Engineer: The starting design is a 70-residue minibinder against a CRISPR-associated protein from Haloferax.

Target: MTKVWITTMSTHIEAVINPLLAASEDEFVPDVIHLLSNPGIESKVPLVQEMMTAVTDAYGSGPAEVKVTTLDTETDFAGVISHIRDPIAAAHPSDVVAVDVTPGRKFMSAISFQAGIQFAADHVYYLYLDSDRHFGDLLPDIPTTAAQLIDFTEEL

Starting binder: MTPEEAVKVFDELFGDGIDLSLLDGMTLQEMNDFVAERIKARYYALLRDDEGLSDEEATKKVKELDELFQ

In silico complex, binder last:
Amino acid sequence: MTKVWITTMSTHIEAVINPLLAASEDEFVPDVIHLLSNPGIESKVPLVQEMMTAVTDAYGSGPAEVKVTTLDTETDFAGVISHIRDPIAAAHPSDVVAVDVTPGRKFMSAISFQAGIQFAADHVYYLYLDSDRHFGDLLPDIPTTAAQLIDFTEEL
Amino acid sequence: MTPEEAVKVFDELFGDGIDLSLLDGMTLQEMNDFVAERIKARYYALLRDDEGLSDEEATKKVKELDELFQ
């Protein structure tokens, strides 16, 4: 069983890391991470990769393998769809695939949500913060009651 | 999740002043269908306005995008 995490880069790296932290605290610790990057923010990718491997190593049995795909342009909607779809389609039936829609621009989040649902990801996660005052903070510095990892695939 | 939290989450993901009373009572699939139509509309607008494509060219590309979800 392989746990797969699909997410996107953001200029706000805490938005990329915090959902992973929250999921890891809830015992979903990815083995493989697919990270989508684009021109203009690629310089932050090495730091985000280092943070992702540190988080997964701390909570799991070893650091996750981080696979980076870089779009040619930010508006490559087809590229965003393929980034979500391809790991889901390639997964073994025993694998567990999560899509994180928290980071990125709103259109990336929208595509990630729609593709995650359409291609039947096992989880579609969004880290909800109850106030803007926590923007910029890593999850350990956010009060437990102010952050909620929402899974859209779970019915209310 | 309270109604206020649901409104905030959906606005954070998809906002542009959507009348959120239209979303009340939607299933996850209905929300997904709604989001899919907004993605296609935004892509069409980007192709026409920013890339200068004709209606025919933009419509073809939107159709190609939509086929990726099949």

How does it sit?

Analyst: All structures and binding outcomes here are computed, and none is measured. Residues numbered up to 70 are the binder's, and the higher ones we discuss are the target's. Binder helix 1 lies against Tyr126, Tyr128 and Phe152. Helix 2 crosses a largely nonpolar helical surface around Ala110, Phe113, Gln114 and Ile117, while helix 3 covers Phe77, Ala78 and Ile81.

Engineer: The first candidate has Gly15→Asp, in the loop after helix 1, and Phe69→Leu, in helix 3. How does it compare?

Analyst: Computed binding goes up, making it the incumbent. Gly15 only grazes the target's Lys106, whereas Asp15 rests against it, with a complementary charge. Leu69 keeps Ile81 and Gln114 but gives up the ring's contacts with Ala115, Gln118 and Phe119. This pairing cannot apportion the credit.

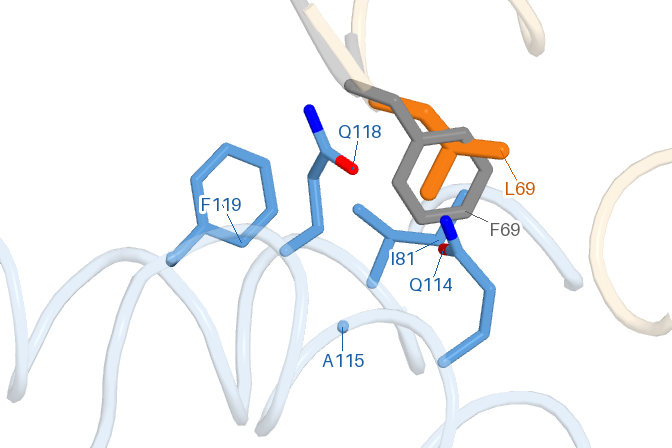
Phe69→Leu by the target's Ile81, Gln114 and Phe119, with the old side chain gray, the new one orange and target residues blue. Throughout, dashed lines are the polar contacts of just the one model drawn; the description keeps to bonds found in a majority of the models.

Engineer: What about Leu69→Asp?

Analyst: It ranks far lower. Leu69 lies against the target's Ile81 and Gln114, but with aspartate no reliable pose emerges. A charge is probably costly on that nonpolar patch.

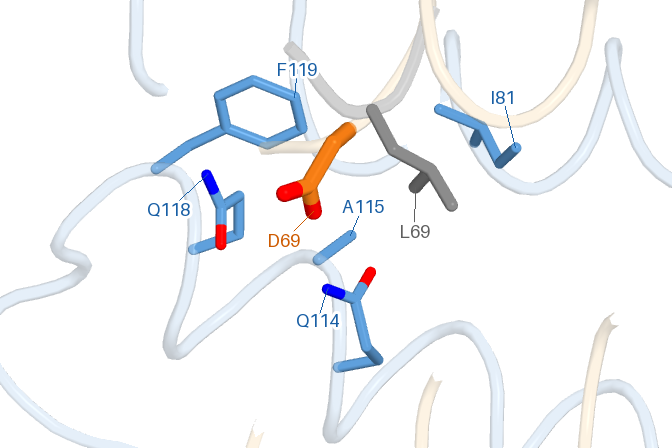
Leu69→Asp laid onto the earlier pose, near the target's Ile81, Gln114 and Phe119.

Engineer: And Phe14→Leu, in helix 1, with Asp15→Gln?

Analyst: Computed binding drops sharply. The pair removes a ring from the target's Ala110 and a negative charge from beside Lys106, and the binder's placement becomes uncertain. Either loss could be responsible.

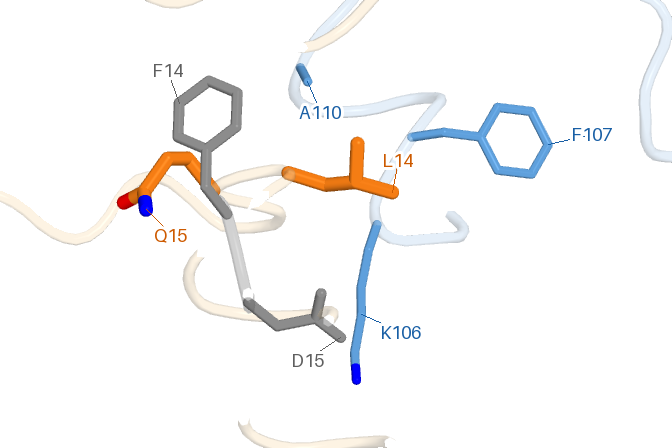
Phe14→Leu and Asp15→Gln with the target's Lys106, Phe107 and Ala110.

Engineer: What does Asn32→Ser do in helix 2?

Analyst: It is predicted to strengthen binding and is carried forward. Asn32 touches the target's Gln114 and Ile117 and hydrogen-bonds to Gln118. Serine keeps Ile117 and bonds to the Gln114 backbone. The binder's Leu28 also reaches Phe152, and Met31 reaches Phe113, so the shorter side chain may let the helix settle closer.

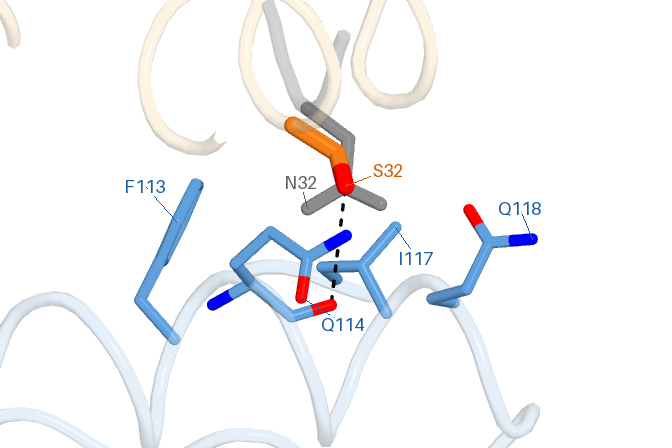
Asn32→Ser beside the target's Gln114, Ile117 and Gln118.

Engineer: Suppose the original ring returns, with Leu69→Phe.

Analyst: That ranks lower. Phenylalanine keeps the target's Ile81 and Gln114 and adds a backbone hydrogen bond with Gln118, but the binder's Met31 leaves Phe113. Leucine seems the easier fit, despite the ring's extra bond.

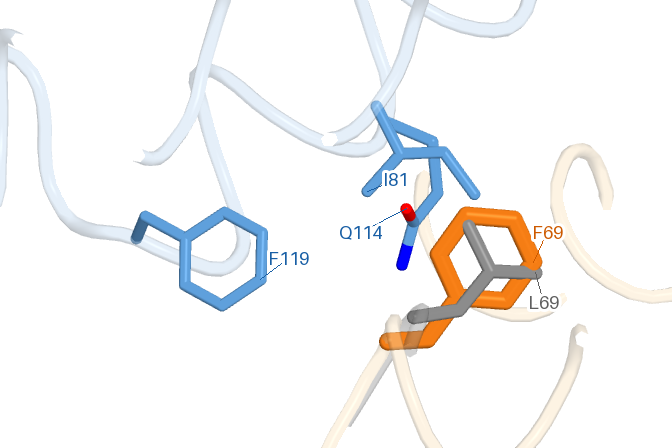
Leu69→Phe with the target's Ile81, Gln114 and Phe119.

Engineer: How do Met31→Arg and Leu46→Lys fare, both in helix 2?

Analyst: Computed binding goes down. Arg31 stays on the target's Phe113, adds Leu156 and hydrogen-bonds to the backbones of Phe152 and Glu154. Lys46, however, lets go of Thr75, while the binder's Ile39 loses Phe77 and Leu65 loses Ala78. Loosening there may outweigh the new bonds, though neither substitution is isolated.

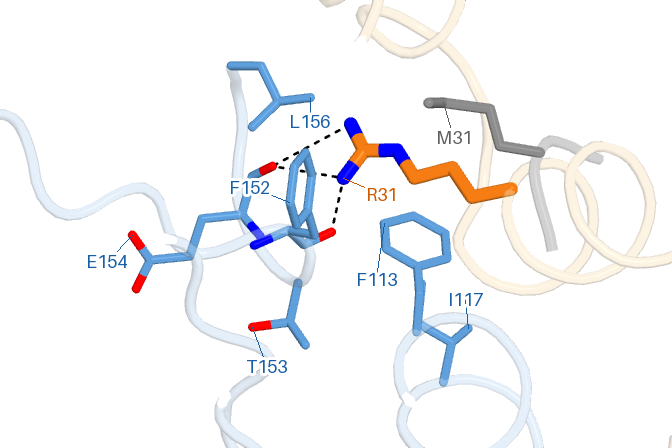
Met31→Arg among the target's Phe113, Phe152, Glu154 and Leu156.

Engineer: What comes of Asp15→Gly with Leu69→Tyr?

Analyst: It ranks about level, so the incumbent stays. Glycine forfeits the salt bridge Asp15 now makes with the target's Lys106. Tyr69 retains Ile81 and Gln114, hydrogen-bonds to the latter, and extends to Gln118 and Phe119. The effects could cancel, or both could be small.

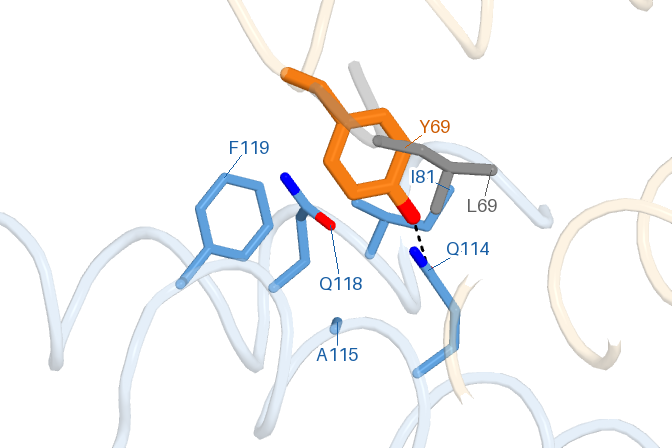
Leu69→Tyr near the target's Ile81, Gln114, Gln118 and Phe119, with the old binder laid onto the new pose.

Engineer: And Leu13→Phe, in helix 1, together with Leu69→Phe?

Analyst: The pair is predicted to weaken binding. Residue 13 exchanges the target's Tyr126 for Val101, Ser109, Ala110 and Phe113, while residue 69 keeps Ile81 and Gln114. Phe69 already ranks lower alone, so Phe13 need not be harmful, but its wider reach brings no rescue.

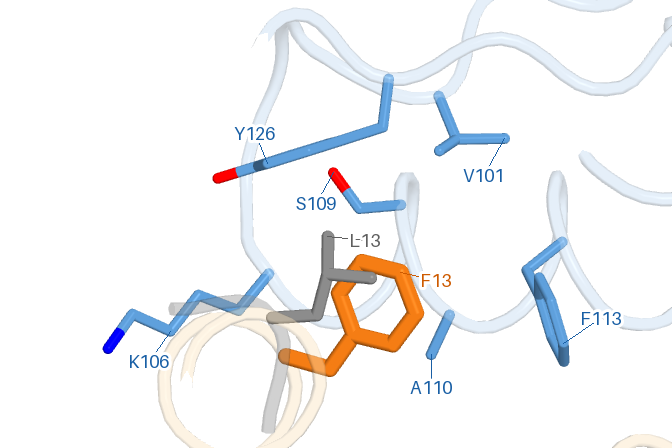
Leu13→Phe among the target's Val101, Ser109, Ala110, Phe113 and Tyr126.

Engineer: What happens with Arg38→Leu in helix 2?

Analyst: Computed binding rises greatly, and this becomes the incumbent. Neither side chain holds a lasting contact with the target, so direct contacts do not explain it. Elsewhere, the binder's Phe14 gains Lys106 and Ser109, and Ile18 gains Tyr126. Perhaps leucine improves the binder's own packing and so positions helix 1 and its loop.

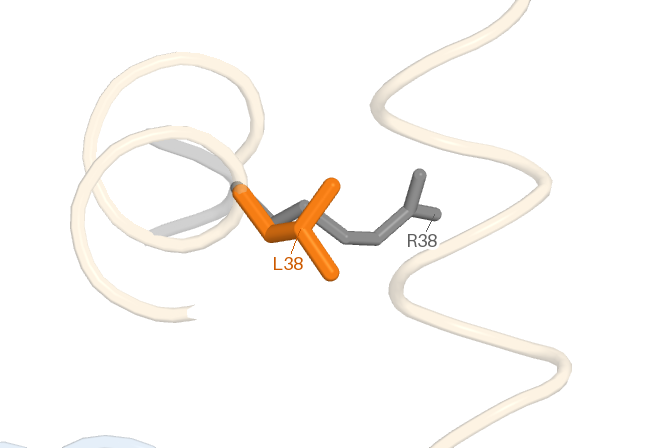
Arg38→Leu, with no target residue close enough to draw.

Engineer: What about Leu20→Ala, in that loop?

Analyst: This candidate ranks much lower. Leu20 nestles against the target's Tyr126 and Phe152, which alanine fails to reach. The pose shifts, and the binder's Phe10 comes off Lys106, Phe107 and Ala110. Leucine appears to anchor the loop on those aromatic rings.

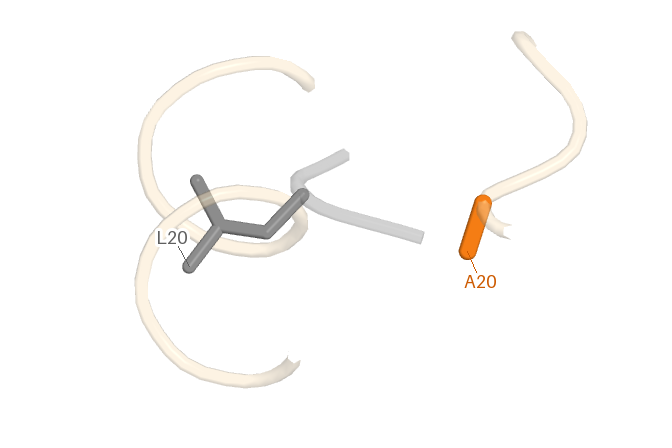
Leu20→Ala with the old binder laid onto the new pose and no target residue near enough to draw.

Engineer: How does Phe14→Asp do?

Analyst: It is predicted to weaken binding severely. The ring covers the target's Lys106, Ser109 and Ala110, whereas aspartate only brushes Lys106. The binder's Asp11 and Leu13 gain backbone hydrogen bonds with that lysine, but Asp15 loses its salt bridge. An opposite charge apparently cannot replace the ring's broad surface.

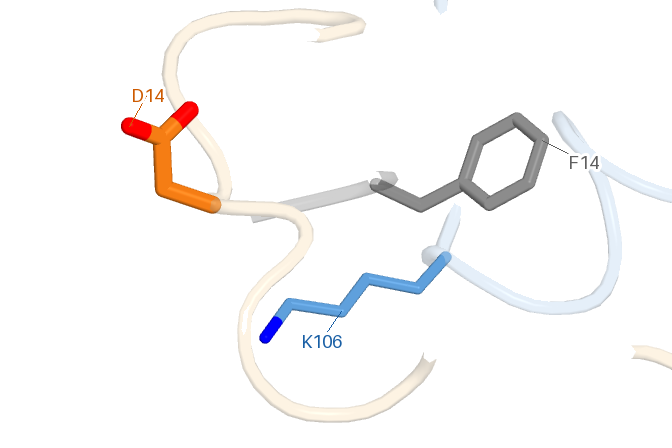
Phe14→Asp by the target's Lys106, with the old binder laid onto the new pose.

Engineer: And Phe14→Leu with Tyr43→His, in helix 2?

Analyst: Computed binding falls a long way. His43 touches the target's Phe77, as tyrosine does. Leu14 has just a backbone hydrogen bond with Lys106 in place of the ring's packing, and the binder's Phe10 loses Lys106 and Phe107. I suspect position 14, since every candidate replacing its ring ranks far lower, but histidine may contribute.

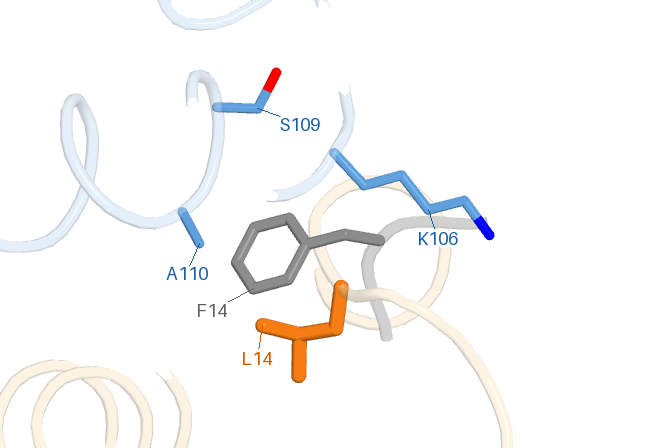
Phe14→Leu beside the target's Lys106, Ser109 and Ala110.

Engineer: What does Asp11→Trp do in helix 1?

Analyst: It ranks far below the incumbent. Asp11 hardly meets the target's Lys106, while tryptophan lies against it, and the binder's Leu28 loses Phe152. These changes hardly explain so large a drop. The bulky ring may disturb how the helix sits.

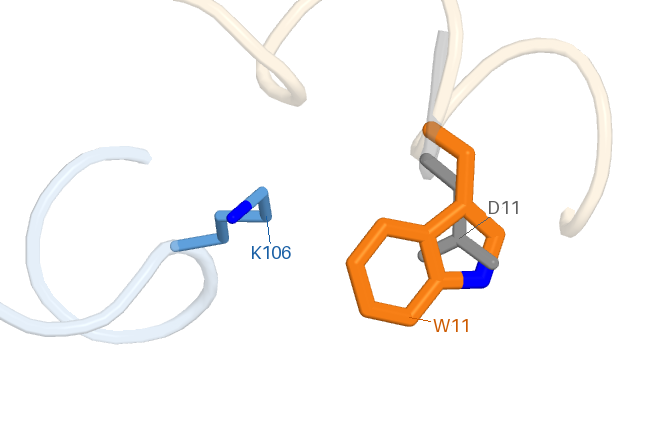
Asp11→Trp next to the target's Lys106.

Engineer: How about Leu68→Gln in helix 3?

Analyst: Computed binding is essentially unchanged. Both side chains touch the target's Ala78 and Ile81. Glutamine's methylene groups probably supply enough nonpolar surface.

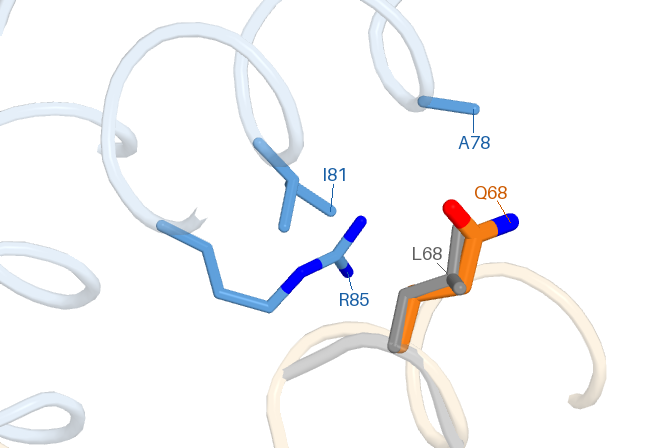
Leu68→Gln with the target's Ala78, Ile81 and Arg85.

Engineer: And Ile39→Met with Tyr43→Met, in helix 2?

Analyst: They rank about the same as the incumbent. Met39 preserves the contacts with the target's Ala110, Ile111 and Gln114, and Met43 adds Phe107 and Ile111 to Phe77. Meanwhile, the binder loses the Asp15 salt bridge, Gln29's hydrogen bond to Gln118 and Leu65's contact with Ile81. Flexible nonpolar chains seem acceptable here.

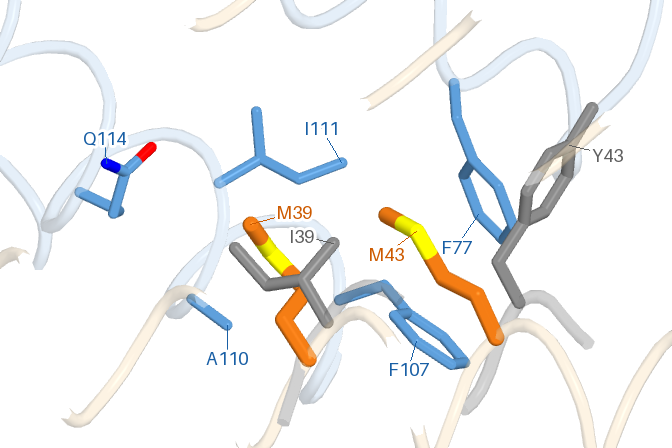
Ile39→Met and Tyr43→Met against the target's Phe77, Phe107, Ala110, Ile111 and Gln114.

Engineer: What of Leu68→Met?

Analyst: Computed binding holds steady. Methionine meets the target's Ala78 and Ile81 just as leucine and glutamine do, suggesting a tolerant position.

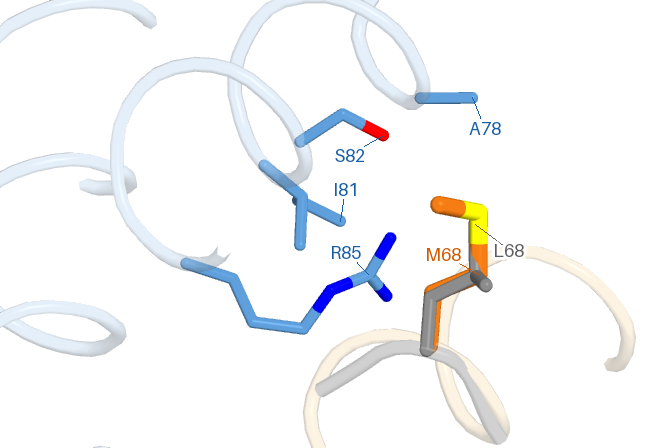
Leu68→Met near the target's Ala78, Ile81 and Arg85.

Engineer: What does Gln70→Met do at the binder's C-terminus?

Analyst: It is predicted to weaken binding. Either residue only skims the target's Gln118 and Phe119, so methionine adds nonpolar surface with little to bury it against. The distant Leu28 also loses Phe152, but the contacts offer no clear cause.

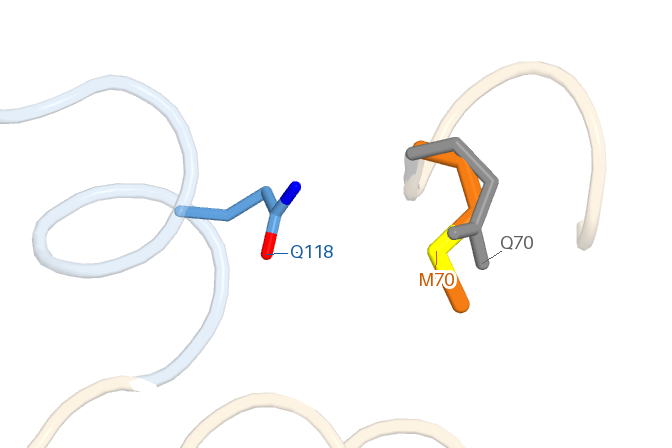
Gln70→Met near the target's Gln118.

Engineer: How does Ile39→Leu compare?

Analyst: Its rank hardly moves. Leucine keeps the target's Ile111 and trades Ala110 and Gln114 for Phe107. The binder's Leu46 gains Phe77, while Gln29 loses its bond to Gln118. As with methionine, a different nonpolar shape seems to serve.

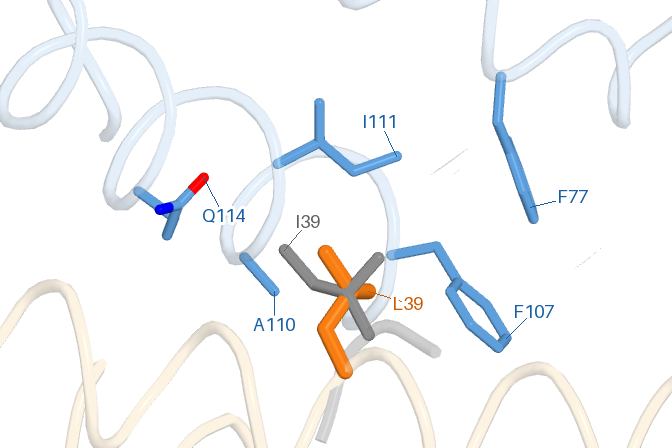
Ile39→Leu among the target's Phe107, Ala110, Ile111 and Gln114.

Engineer: And Asp11→Asn with Leu46→Val?

Analyst: The pair leaves computed binding about where it was. Asn11 remains at the fringe of the target's Lys106, and Val46 keeps Thr75, although the binder's Phe14 loses its Lys106 contact. This suggests that charge at position 11 is dispensable and a smaller nonpolar residue suffices at 46.

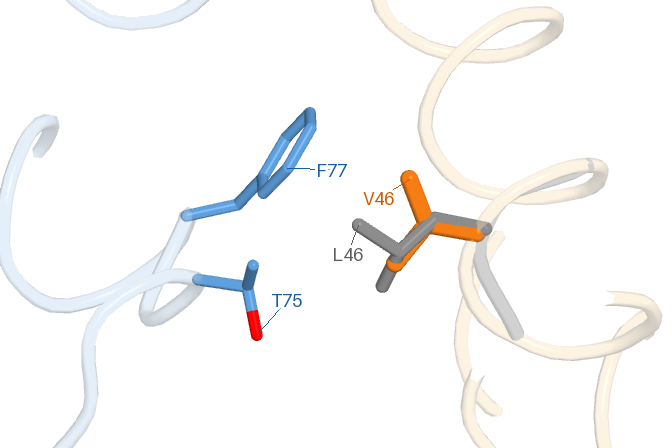
Leu46→Val by the target's Thr75 and Phe77.

Engineer: Which design is best overall?

Analyst: The one carrying Gly15→Asp, Asn32→Ser, Arg38→Leu and Phe69→Leu. It ranks far above the start, with a confidently predicted interface.

Final binder: MTPEEAVKVFDELFDDGIDLSLLDGMTLQEMSDFVAELIKARYYALLRDDEGLSDEEATKKVKELDELLQ

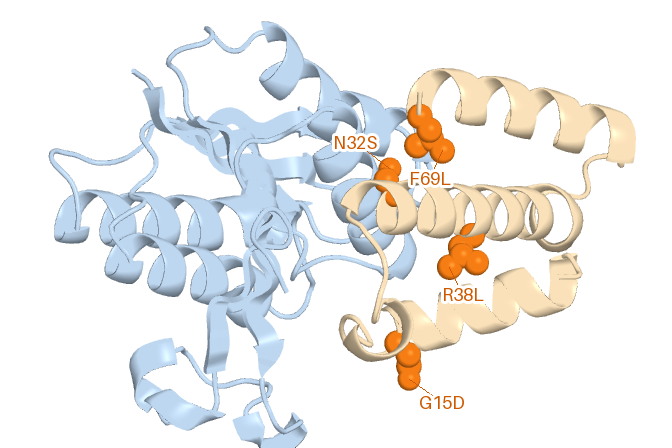
The final complex, with the target pale blue, the binder pale orange and side chains that differ from the start as orange spheres.

Engineer: So what does this target want from a binder?

Analyst: The predictions favor broad nonpolar packing. In the best design, the binder's Phe10 and Phe14 cover the target's Lys106 to Ala110 stretch, and Ile18 and Leu20 hold Tyr126 and Phe152. The ring at 14 and the leucine at 20 look especially important. Asp15 pairs with Lys106, though candidates lacking that bridge can rank level.

Along helix 2, Leu28, Met31 and Val35 cover the surface around the target's Phe113 and Ile117. A small polar serine is favored at 32, where it hydrogen-bonds to Gln114 and Gln118, and leucine at 38, despite making no steady contact. Positions 39, 43 and 46 accept the nonpolar alternatives tried. In helix 3, Leu65 and Leu69 rest on Ile81, while 68 also takes glutamine or methionine.

The predictions argue against aspartate at 14 or 69, alanine at 20, tryptophan at 11, phenylalanine at 69 and methionine at 70. They also caution against adding contacts for their own sake, since a side chain can touch more of the target while the design ranks lower.